Researcher: The target is a carrier domain-containing protein, or possibly one domain of it: MMTAEDLKRIMREGAGQDEGVDLDGDITDVPFTDLGYDSLALLETVSRVEREFGGPIADEIVGVAGTPGEFLRLVNLNMSGAS

The starting antibody Fv, numbered sequentially along each chain, is: VH: DVQLVESGGGLVQPGGSRKLSCAASGFTFSLSSMHWVRQAPEMGLEWVAYISAFERKIYYGDTVKGRFTISRDNPKNTLFLQMTSLRSEDTAMYYCAREVLNVERGVPLMAYWGQGTSVTVSS VL: NIMLTQSPSSLAVSAGERVTMSCKSTQSLVNSYNGENLLAWYQQKPGQSPKLLIYWASIRLSGVPDRFTGSGSGTDFTLTINSVQPEDLAVYYCHQDTHPHTFGGGTKLEIK

Predicted complex (target, then binder):
């Protein structure tokens, strides 16, 4: 399963982290838009998660997951268990 | 209300081409993955093609690979199926279908279907 | 490609009877990431578009009557209608949710 720390690492490696936004804290309920992540940054994040964890992820998650907590929950529901 | 309206069917000769359209309304089309599914007269359903919401993934059924192209125009809320090298076995009712992500379980489902447009390939 | 074989191809029953129909796949439909069976059931009434009834082998879509029950796992799946109603006259298709997607050949249900 992907952890919150895995997601934060992947988000840091991609584009879109705003200067002055702390991804090190609890970002579970912070909207992606407040973290500086637009749809393109989220698509990049989805692509990186797919490569690292090996599972297909539905594009629709970008449209419905407004926070990292929602994203993590939906991704893990799509990919239950380690491959 | 979700609506999917297919158009562009009709009679076409073998070897011919035809482009189908699916006009979408009542939902955010640009955030939905879409399918084409066909049904030959008196026959079962056959999945034809898939295009993801952001076009990262495009897949085709084996019987149509290389002849059909799925595409979308998100600003116009329209899905397309460009068909070429048509054969008599391509005669069918063509449906577009919308995937909906079930947010409780995280599963994409073909939950909404249009009424179909009929394509007849005949000499 | 994963092939789905449905049986019987058709059947006729009286209203109120129990109906069982089978779908068998050439490969396991268990998703290795979530453990779920990626098998759905669709209903197509005469002259209508298909309607999704059941996903993940056994989960009814909202609004689908309780008389519809999906079961099975791996390669063998069953749709059961407990006390068939006249409006259940349709062809029922199983469908597997990998790429490429495939449908079974259908089971036609008629009400005597």
């Amino acid at each position: 399963m992907m952890t919150a720390e895995d997601l934060k690492r992947i988000m840091r490696e991609g584009a879109g982290q705003d200067e002055g936004v702390d991804l090190d804290g609890d970002i579970t309920d912070v909207p992606f838009t407040d973290l500086g992540y637009d749809s393109l940054a989220l698509l990049e994040t989805v692509s990186r998660v797919e490569r690292e964890f090996g599972g297909p992820i539905a594009d629709e998650i970008v449209g419905v997951a407004g926070t990292p907590g929602e994203f993590l929950r939906l991704v893990n529901l799509n990919m239950s268990g380690a491959s | 209300d979700v609506q999917l309206v297919e158009s562009g069917g009709g009679l076409v000769q073998p070897g011919g081409s035809r482009k189908l359209s699916c006009a979408a309304s009542g939902f955010t089309f640009s955030l939905s993955s879409m399918h084409w599914v066909r049904q030959a007269p008196e026959m079962g359903l056959e999945w034809v093609a898939y295009i993801s919401a952001f076009e990262r993934k495009i897949y085709y059924g084996d019987t149509v690979k290389g002849r059909f192209t799925i595409s979308r125009d998100n600003p116009k809320n329209t899905l397309f199926l460009q068909m070429t090298s048509l054969r008599s076995e391509d005669t069918a009712m063509y449906y577009c279908a919308r995937e909906v992500l079930n947010v409780e379980r995280g599963v994409p489902l073909m939950a909404y279907w249009g009424q179909g447009t009929s394509v007849t390939v005949s000499s | 490609n994963i092939m789905l074989t449905q049986s019987p191809s058709s059947l006729a029953v009286s209203a109120g009877e129990r109906v069982t129909m089978s779908c068998k796949s050439t490969q396991s439909l268990v998703n290795s990431y979530n453990g779920e069976n990626l098998l759905a059931w669709y209903q197509q009434k005469p002259g209508q578009s298909p309607k999704l009834l059941i996903y993940w082998a056994s989960i009814r879509l909202s609004g689908v009557p309780d008389r519809f029950t999906g079961s099975g796992s791996g390669t063998d799946f069953t749709l059961t209608i407990n006390s068939v109603q006249p409006e259940d006259l349709a062809v029922y298709y199983c469908h597997q949710d990998t790429h490429p997607h495939t449908f079974g050949g259908g089971t036609k249900l008629e009400i005597k």

Modeller: All structures and outcomes here are computed, and none is measured by experiment.

Researcher: Heavy-chain Arg56, in CDR-H2, forms salt bridges with the target's Glu50 and Asp59 and a hydrogen bond to its Ile57 backbone. Say whether Arg56Phe raises binding.

Modeller: It doesn't; predicted binding falls, so the starting design remains the reference. The candidate has no reliable pose, but an aromatic ring can supply neither the charge nor the hydrogen bond, which probably explains the loss.

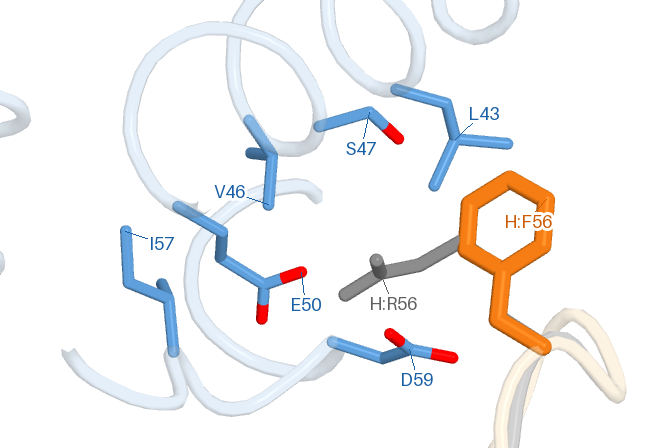
Heavy-chain Arg56Phe is laid onto the starting pose, with the old side chain gray, the new one orange, and target residues including Glu50, Ile57 and Asp59 blue. Here and below, any dashes link polar atoms that lie close in one sampled model; some don't hold up in repeat predictions, and the text doesn't count them.

Researcher: Is binding lost with heavy-chain Arg56Leu, which replaces the same bridging arginine?

Modeller: Yes, modelled binding declines, and the pose is again uncertain. Leucine is smaller than phenylalanine but equally nonpolar, so it presumably leaves the two target carboxylates without a partner.

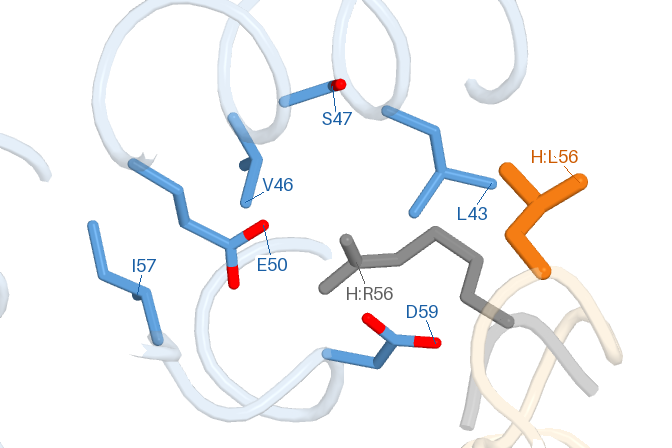
Heavy-chain Arg56Leu is shown with the target's Glu50, Ile57 and Asp59.

Researcher: Heavy-chain Ser33, in CDR-H1, hydrogen-bonds to the target's Glu60 through both backbone and side chain. What would you expect Ser33Thr to do?

Modeller: Probably weaken binding, so the serine stays. No dependable pose emerges. Threonine keeps a hydroxyl, but its extra methyl may crowd the site or turn that hydroxyl away from Glu60.

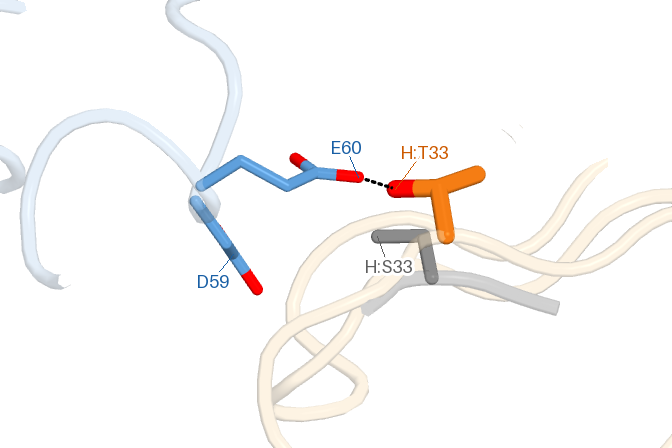
Heavy-chain Ser33Thr is shown with the target's Asp59 and Glu60.

Researcher: Return to heavy-chain Arg56 and its links to the target's Glu50, Asp59 and Ile57. True or false: compared with the reference, Arg56Lys changes binding very little.

Modeller: False; predicted binding deteriorates, and the candidate cannot be placed with confidence. Positive charge alone seems insufficient. Arginine's broad guanidinium group can donate hydrogen bonds to several partners at once, an arrangement that lysine's single amino group probably cannot match.

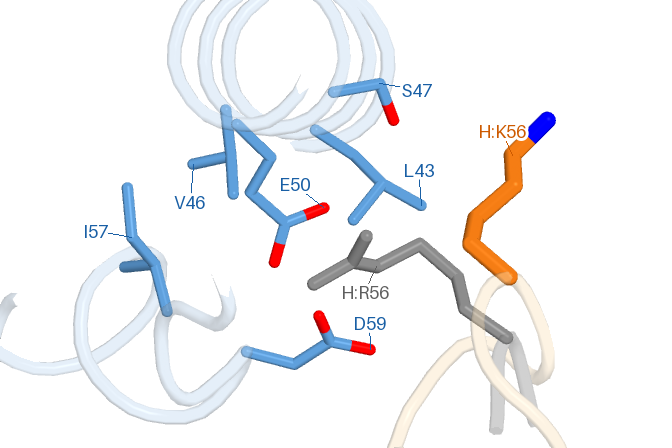
Heavy-chain Arg56Lys is shown with the target's Glu50, Ile57 and Asp59.

Researcher: Can heavy-chain Ser33Pro, replacing the serine that bonds twice to the target's Glu60, be regarded as beneficial?

Modeller: No, it is predicted to be detrimental, and its pose is unresolved. Proline has neither a hydroxyl nor a backbone NH to donate. Taken with threonine, this suggests the site needs both serine's donors and its small size.

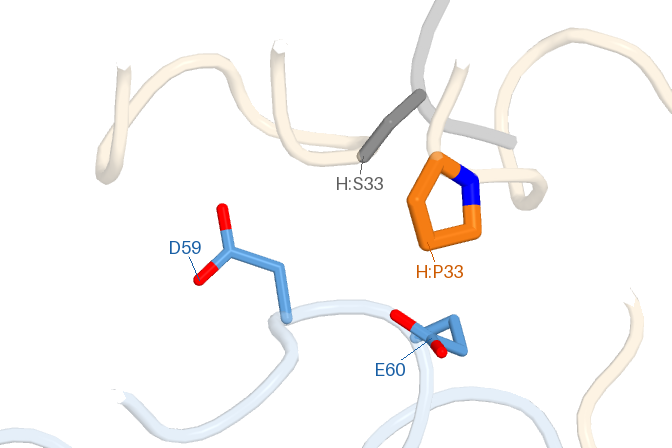
Heavy-chain Ser33Pro is shown with the target's Asp59 and Glu60.

Researcher: Light-chain Gly35, in CDR-L1, has no consistent contact with the target. Is Gly35Tyr bad news for binding?

Modeller: Neither good nor bad, as modelled, and the reference stands. The position may be too distant for a ring to help, though an uncertain pose makes that tentative.

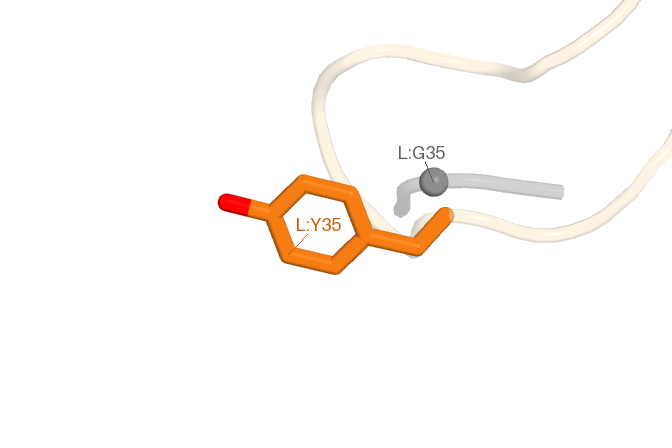
Light-chain Gly35Tyr is shown, with no target residue close enough to draw.

Researcher: Heavy-chain Ser52, in CDR-H2, rests against the target's Asp59 and hydrogen-bonds to it. Say whether Ser52Thr raises binding.

Modeller: It doesn't; it lowers predicted binding and is set aside. There is no trustworthy pose to inspect. As at heavy-chain position 33, a hydroxyl fitted closely to an acidic residue may leave no room for an added methyl.

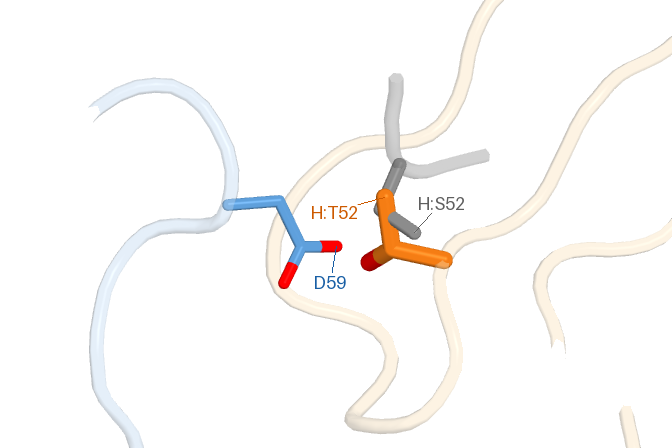
Heavy-chain Ser52Thr is shown with the target's Asp59.

Researcher: Light-chain Tyr33, in CDR-L1, lies against the target's Met79. Is binding lost with Tyr33Asp?

Modeller: No, the prediction is a gain, and this candidate becomes the reference. The aspartate contacts the target's Ser80 instead. A short polar side chain may suit the end of this helix better than a bulky ring, though the contacts show no new hydrogen bond or salt bridge from the aspartate to account for it.

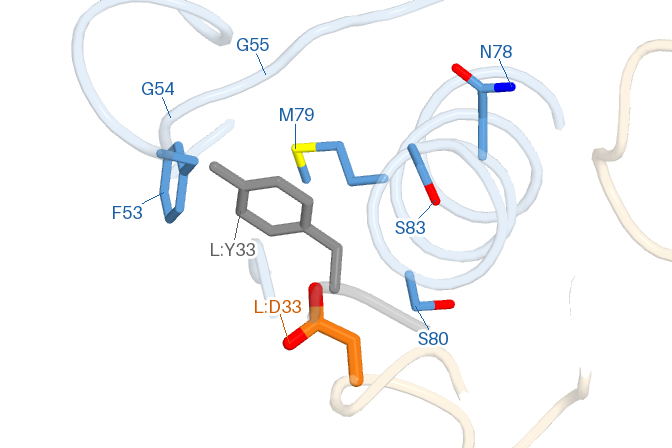
Light-chain Tyr33Asp is shown with target residues including Asn78, Met79, Ser80 and Ser83.

Researcher: Heavy-chain Lys57, in CDR-H2, forms a salt bridge with the target's Glu50, touches its Pro56 and hydrogen-bonds to its Ile57 backbone. What would you expect from Lys57Arg?

Modeller: Probably stronger binding, and the change joins the reference. Arginine makes the same contacts, so no new partner explains the gain. Its longer reach and extra donors may simply engage Glu50 with better geometry.

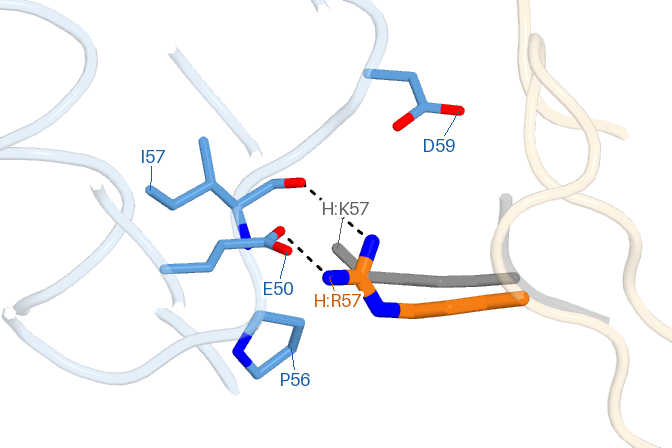
Heavy-chain Lys57Arg is shown with the target's Glu50, Pro56, Ile57 and Asp59.

Researcher: Heavy-chain Pro108, in CDR-H3, only grazes the target's Ala58 and Asn78. True or false: Pro108Val changes binding very little.

Modeller: False; computed binding improves, and the valine is carried forward. It brushes the target's Ala58 and Glu60, too lightly to explain the result. Removing proline's backbone constraint might let the loop settle more favorably.

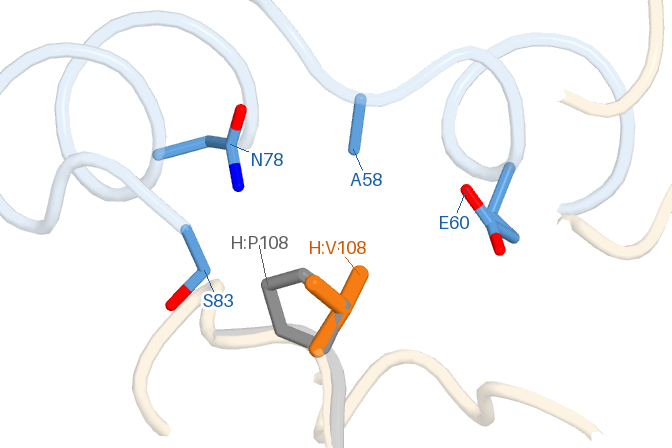
Heavy-chain Pro108Val is shown with the target's Ala58, Glu60, Asn78 and Ser83.

Researcher: Heavy-chain Leu31, in CDR-H1, sits against the target's Gly63. Can Leu31Phe be regarded as beneficial?

Modeller: Yes, it is predicted to help, and the reference takes it on. Phenylalanine keeps the Gly63 contact and also reaches the target's Ser39. Such small residues plausibly leave an open patch that a flat ring covers better than leucine does.

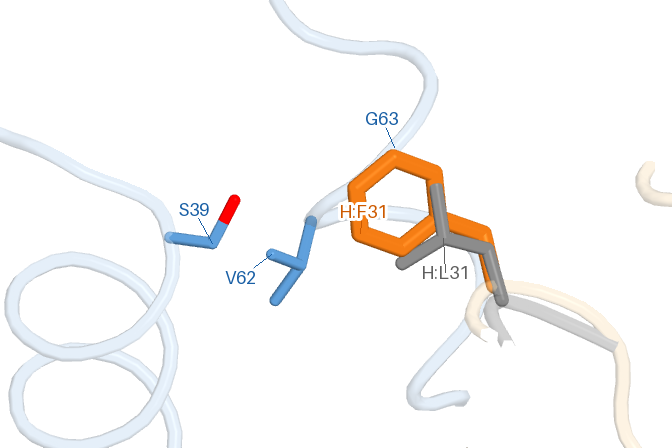
Heavy-chain Leu31Phe is shown with the target's Ser39, Val62 and Gly63.

Researcher: Next door, heavy-chain Ser32 makes only slight contact with the target's Glu60. Is Ser32Asn bad news?

Modeller: It is neither good nor bad in the predictions, so serine stays. Asparagine also just skims Glu60. Elsewhere, heavy-chain Glu99 comes to rest against Glu60, while light-chain Asn31 loses a hydrogen bond to the target's Gly81 backbone. These shifts bring no apparent net benefit.

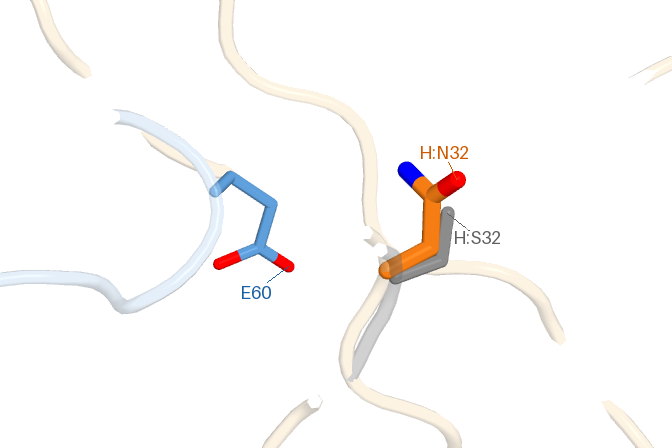
Heavy-chain Ser32Asn is shown with the target's Glu60.

Researcher: The backbone of heavy-chain Val103, in CDR-H3, hydrogen-bonds to the target's Arg73. Say whether Val103Thr raises binding.

Modeller: It doesn't; predicted binding is flat, and valine is retained. Threonine keeps the bond, likely because it comes from the backbone and the two side chains have similar shapes.

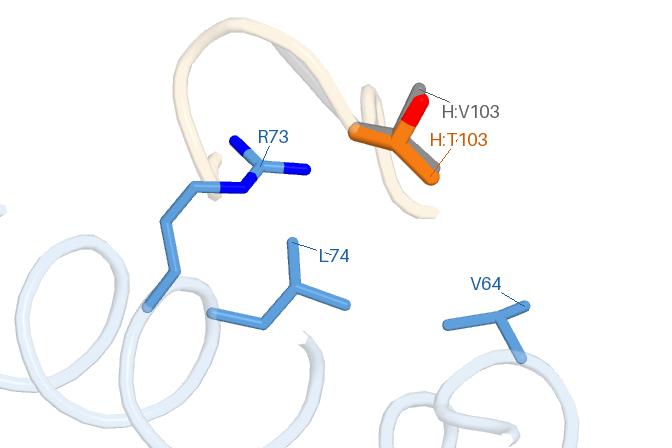
Heavy-chain Val103Thr is shown with the target's Val64, Arg73 and Leu74.

Researcher: Light-chain Leu38, in CDR-L1, is just within reach of the target's Gly81. Is binding lost with Leu38Ile?

Modeller: No, modelled binding is preserved, though with no gain to carry forward. Isoleucine makes no lasting target contact, which suggests that leucine's faint one contributes little.

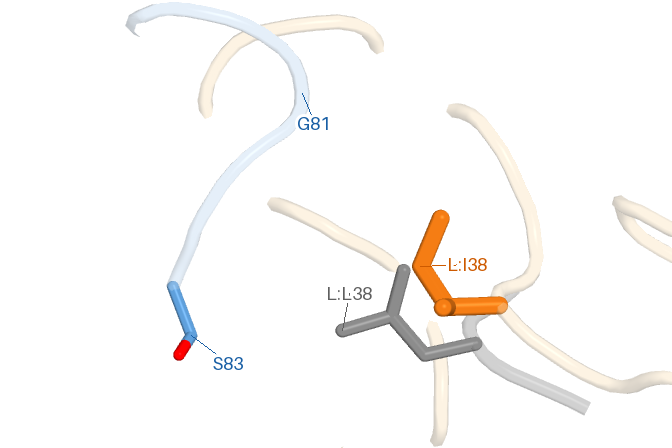
Light-chain Leu38Ile is shown with the target's Gly81 and Ser83.

Researcher: Light-chain Thr98, in CDR-L3, has no steady partner on the target. What would you expect Thr98Ile to do?

Modeller: Probably nothing, and the reference is unchanged. Isoleucine does meet the target's Ser83, but that polar residue ends the sequence and may be mobile, offering a hydrophobic side chain little to bury.

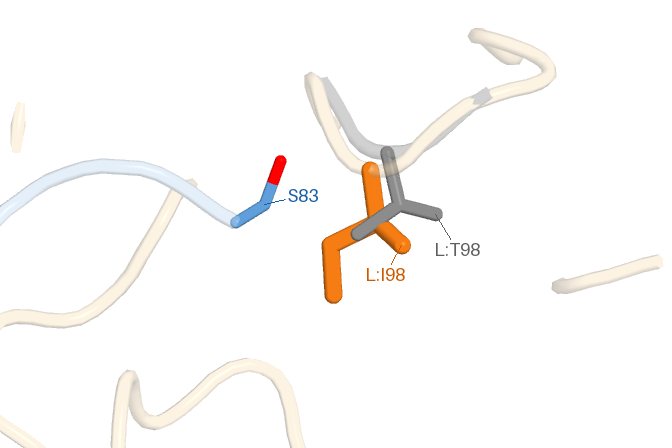
Light-chain Thr98Ile is shown with the target's Ser83.

Researcher: Which design is best overall?

Modeller: The one combining light-chain Tyr33Asp with heavy-chain Lys57Arg, Pro108Val and Leu31Phe. It is predicted to bind far better than the start, and its interface is modelled with confidence.

Its sequence is: VH: DVQLVESGGGLVQPGGSRKLSCAASGFTFSFSSMHWVRQAPEMGLEWVAYISAFERRIYYGDTVKGRFTISRDNPKNTLFLQMTSLRSEDTAMYYCAREVLNVERGVVLMAYWGQGTSVTVSS VL: NIMLTQSPSSLAVSAGERVTMSCKSTQSLVNSDNGENLLAWYQQKPGQSPKLLIYWASIRLSGVPDRFTGSGSGTDFTLTINSVQPEDLAVYYCHQDTHPHTFGGGTKLEIK

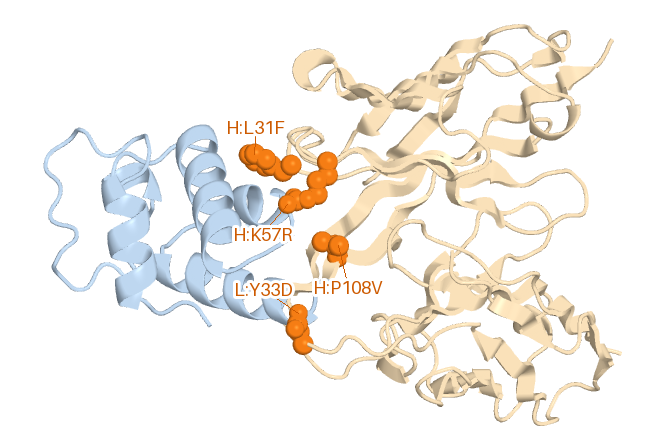
The whole final complex is shown with the target pale blue, the binder pale orange, and the side chains that differ from the start as orange spheres.

Researcher: What does this target want from a binder?

Modeller: Chiefly, the predictions favor precise partners for its acidic Glu50, Asp59 and Glu60. That means arginine at heavy-chain 56 and 57, and serine at heavy-chain 52 and 33, supported by backbone hydrogen bonds from heavy-chain Ala53 and Phe54 to Asp59.

Around that core, they favor an aromatic ring at heavy-chain 31, over the target's Ser39 and Gly63, and valine rather than proline at heavy-chain 108. Heavy-chain Phe54 covers the target's Leu43 and Val62, and heavy-chain Leu101 its Ile61, Val64 and Leu74, though no candidate varies either. The CDR-H3 backbone holds the target's Arg73 and Asn78. Near the target's Ser80 and Gly81, aspartate is preferred to tyrosine at light-chain 33, flanked by hydrogen bonds from light-chain Asn31 and Asn34.

The predictions argue against nonpolar residues or even lysine at heavy-chain 56, threonine at either key serine, and proline at heavy-chain 33. Extra hydrophobic bulk at the light chain's fringe brings no expected gain.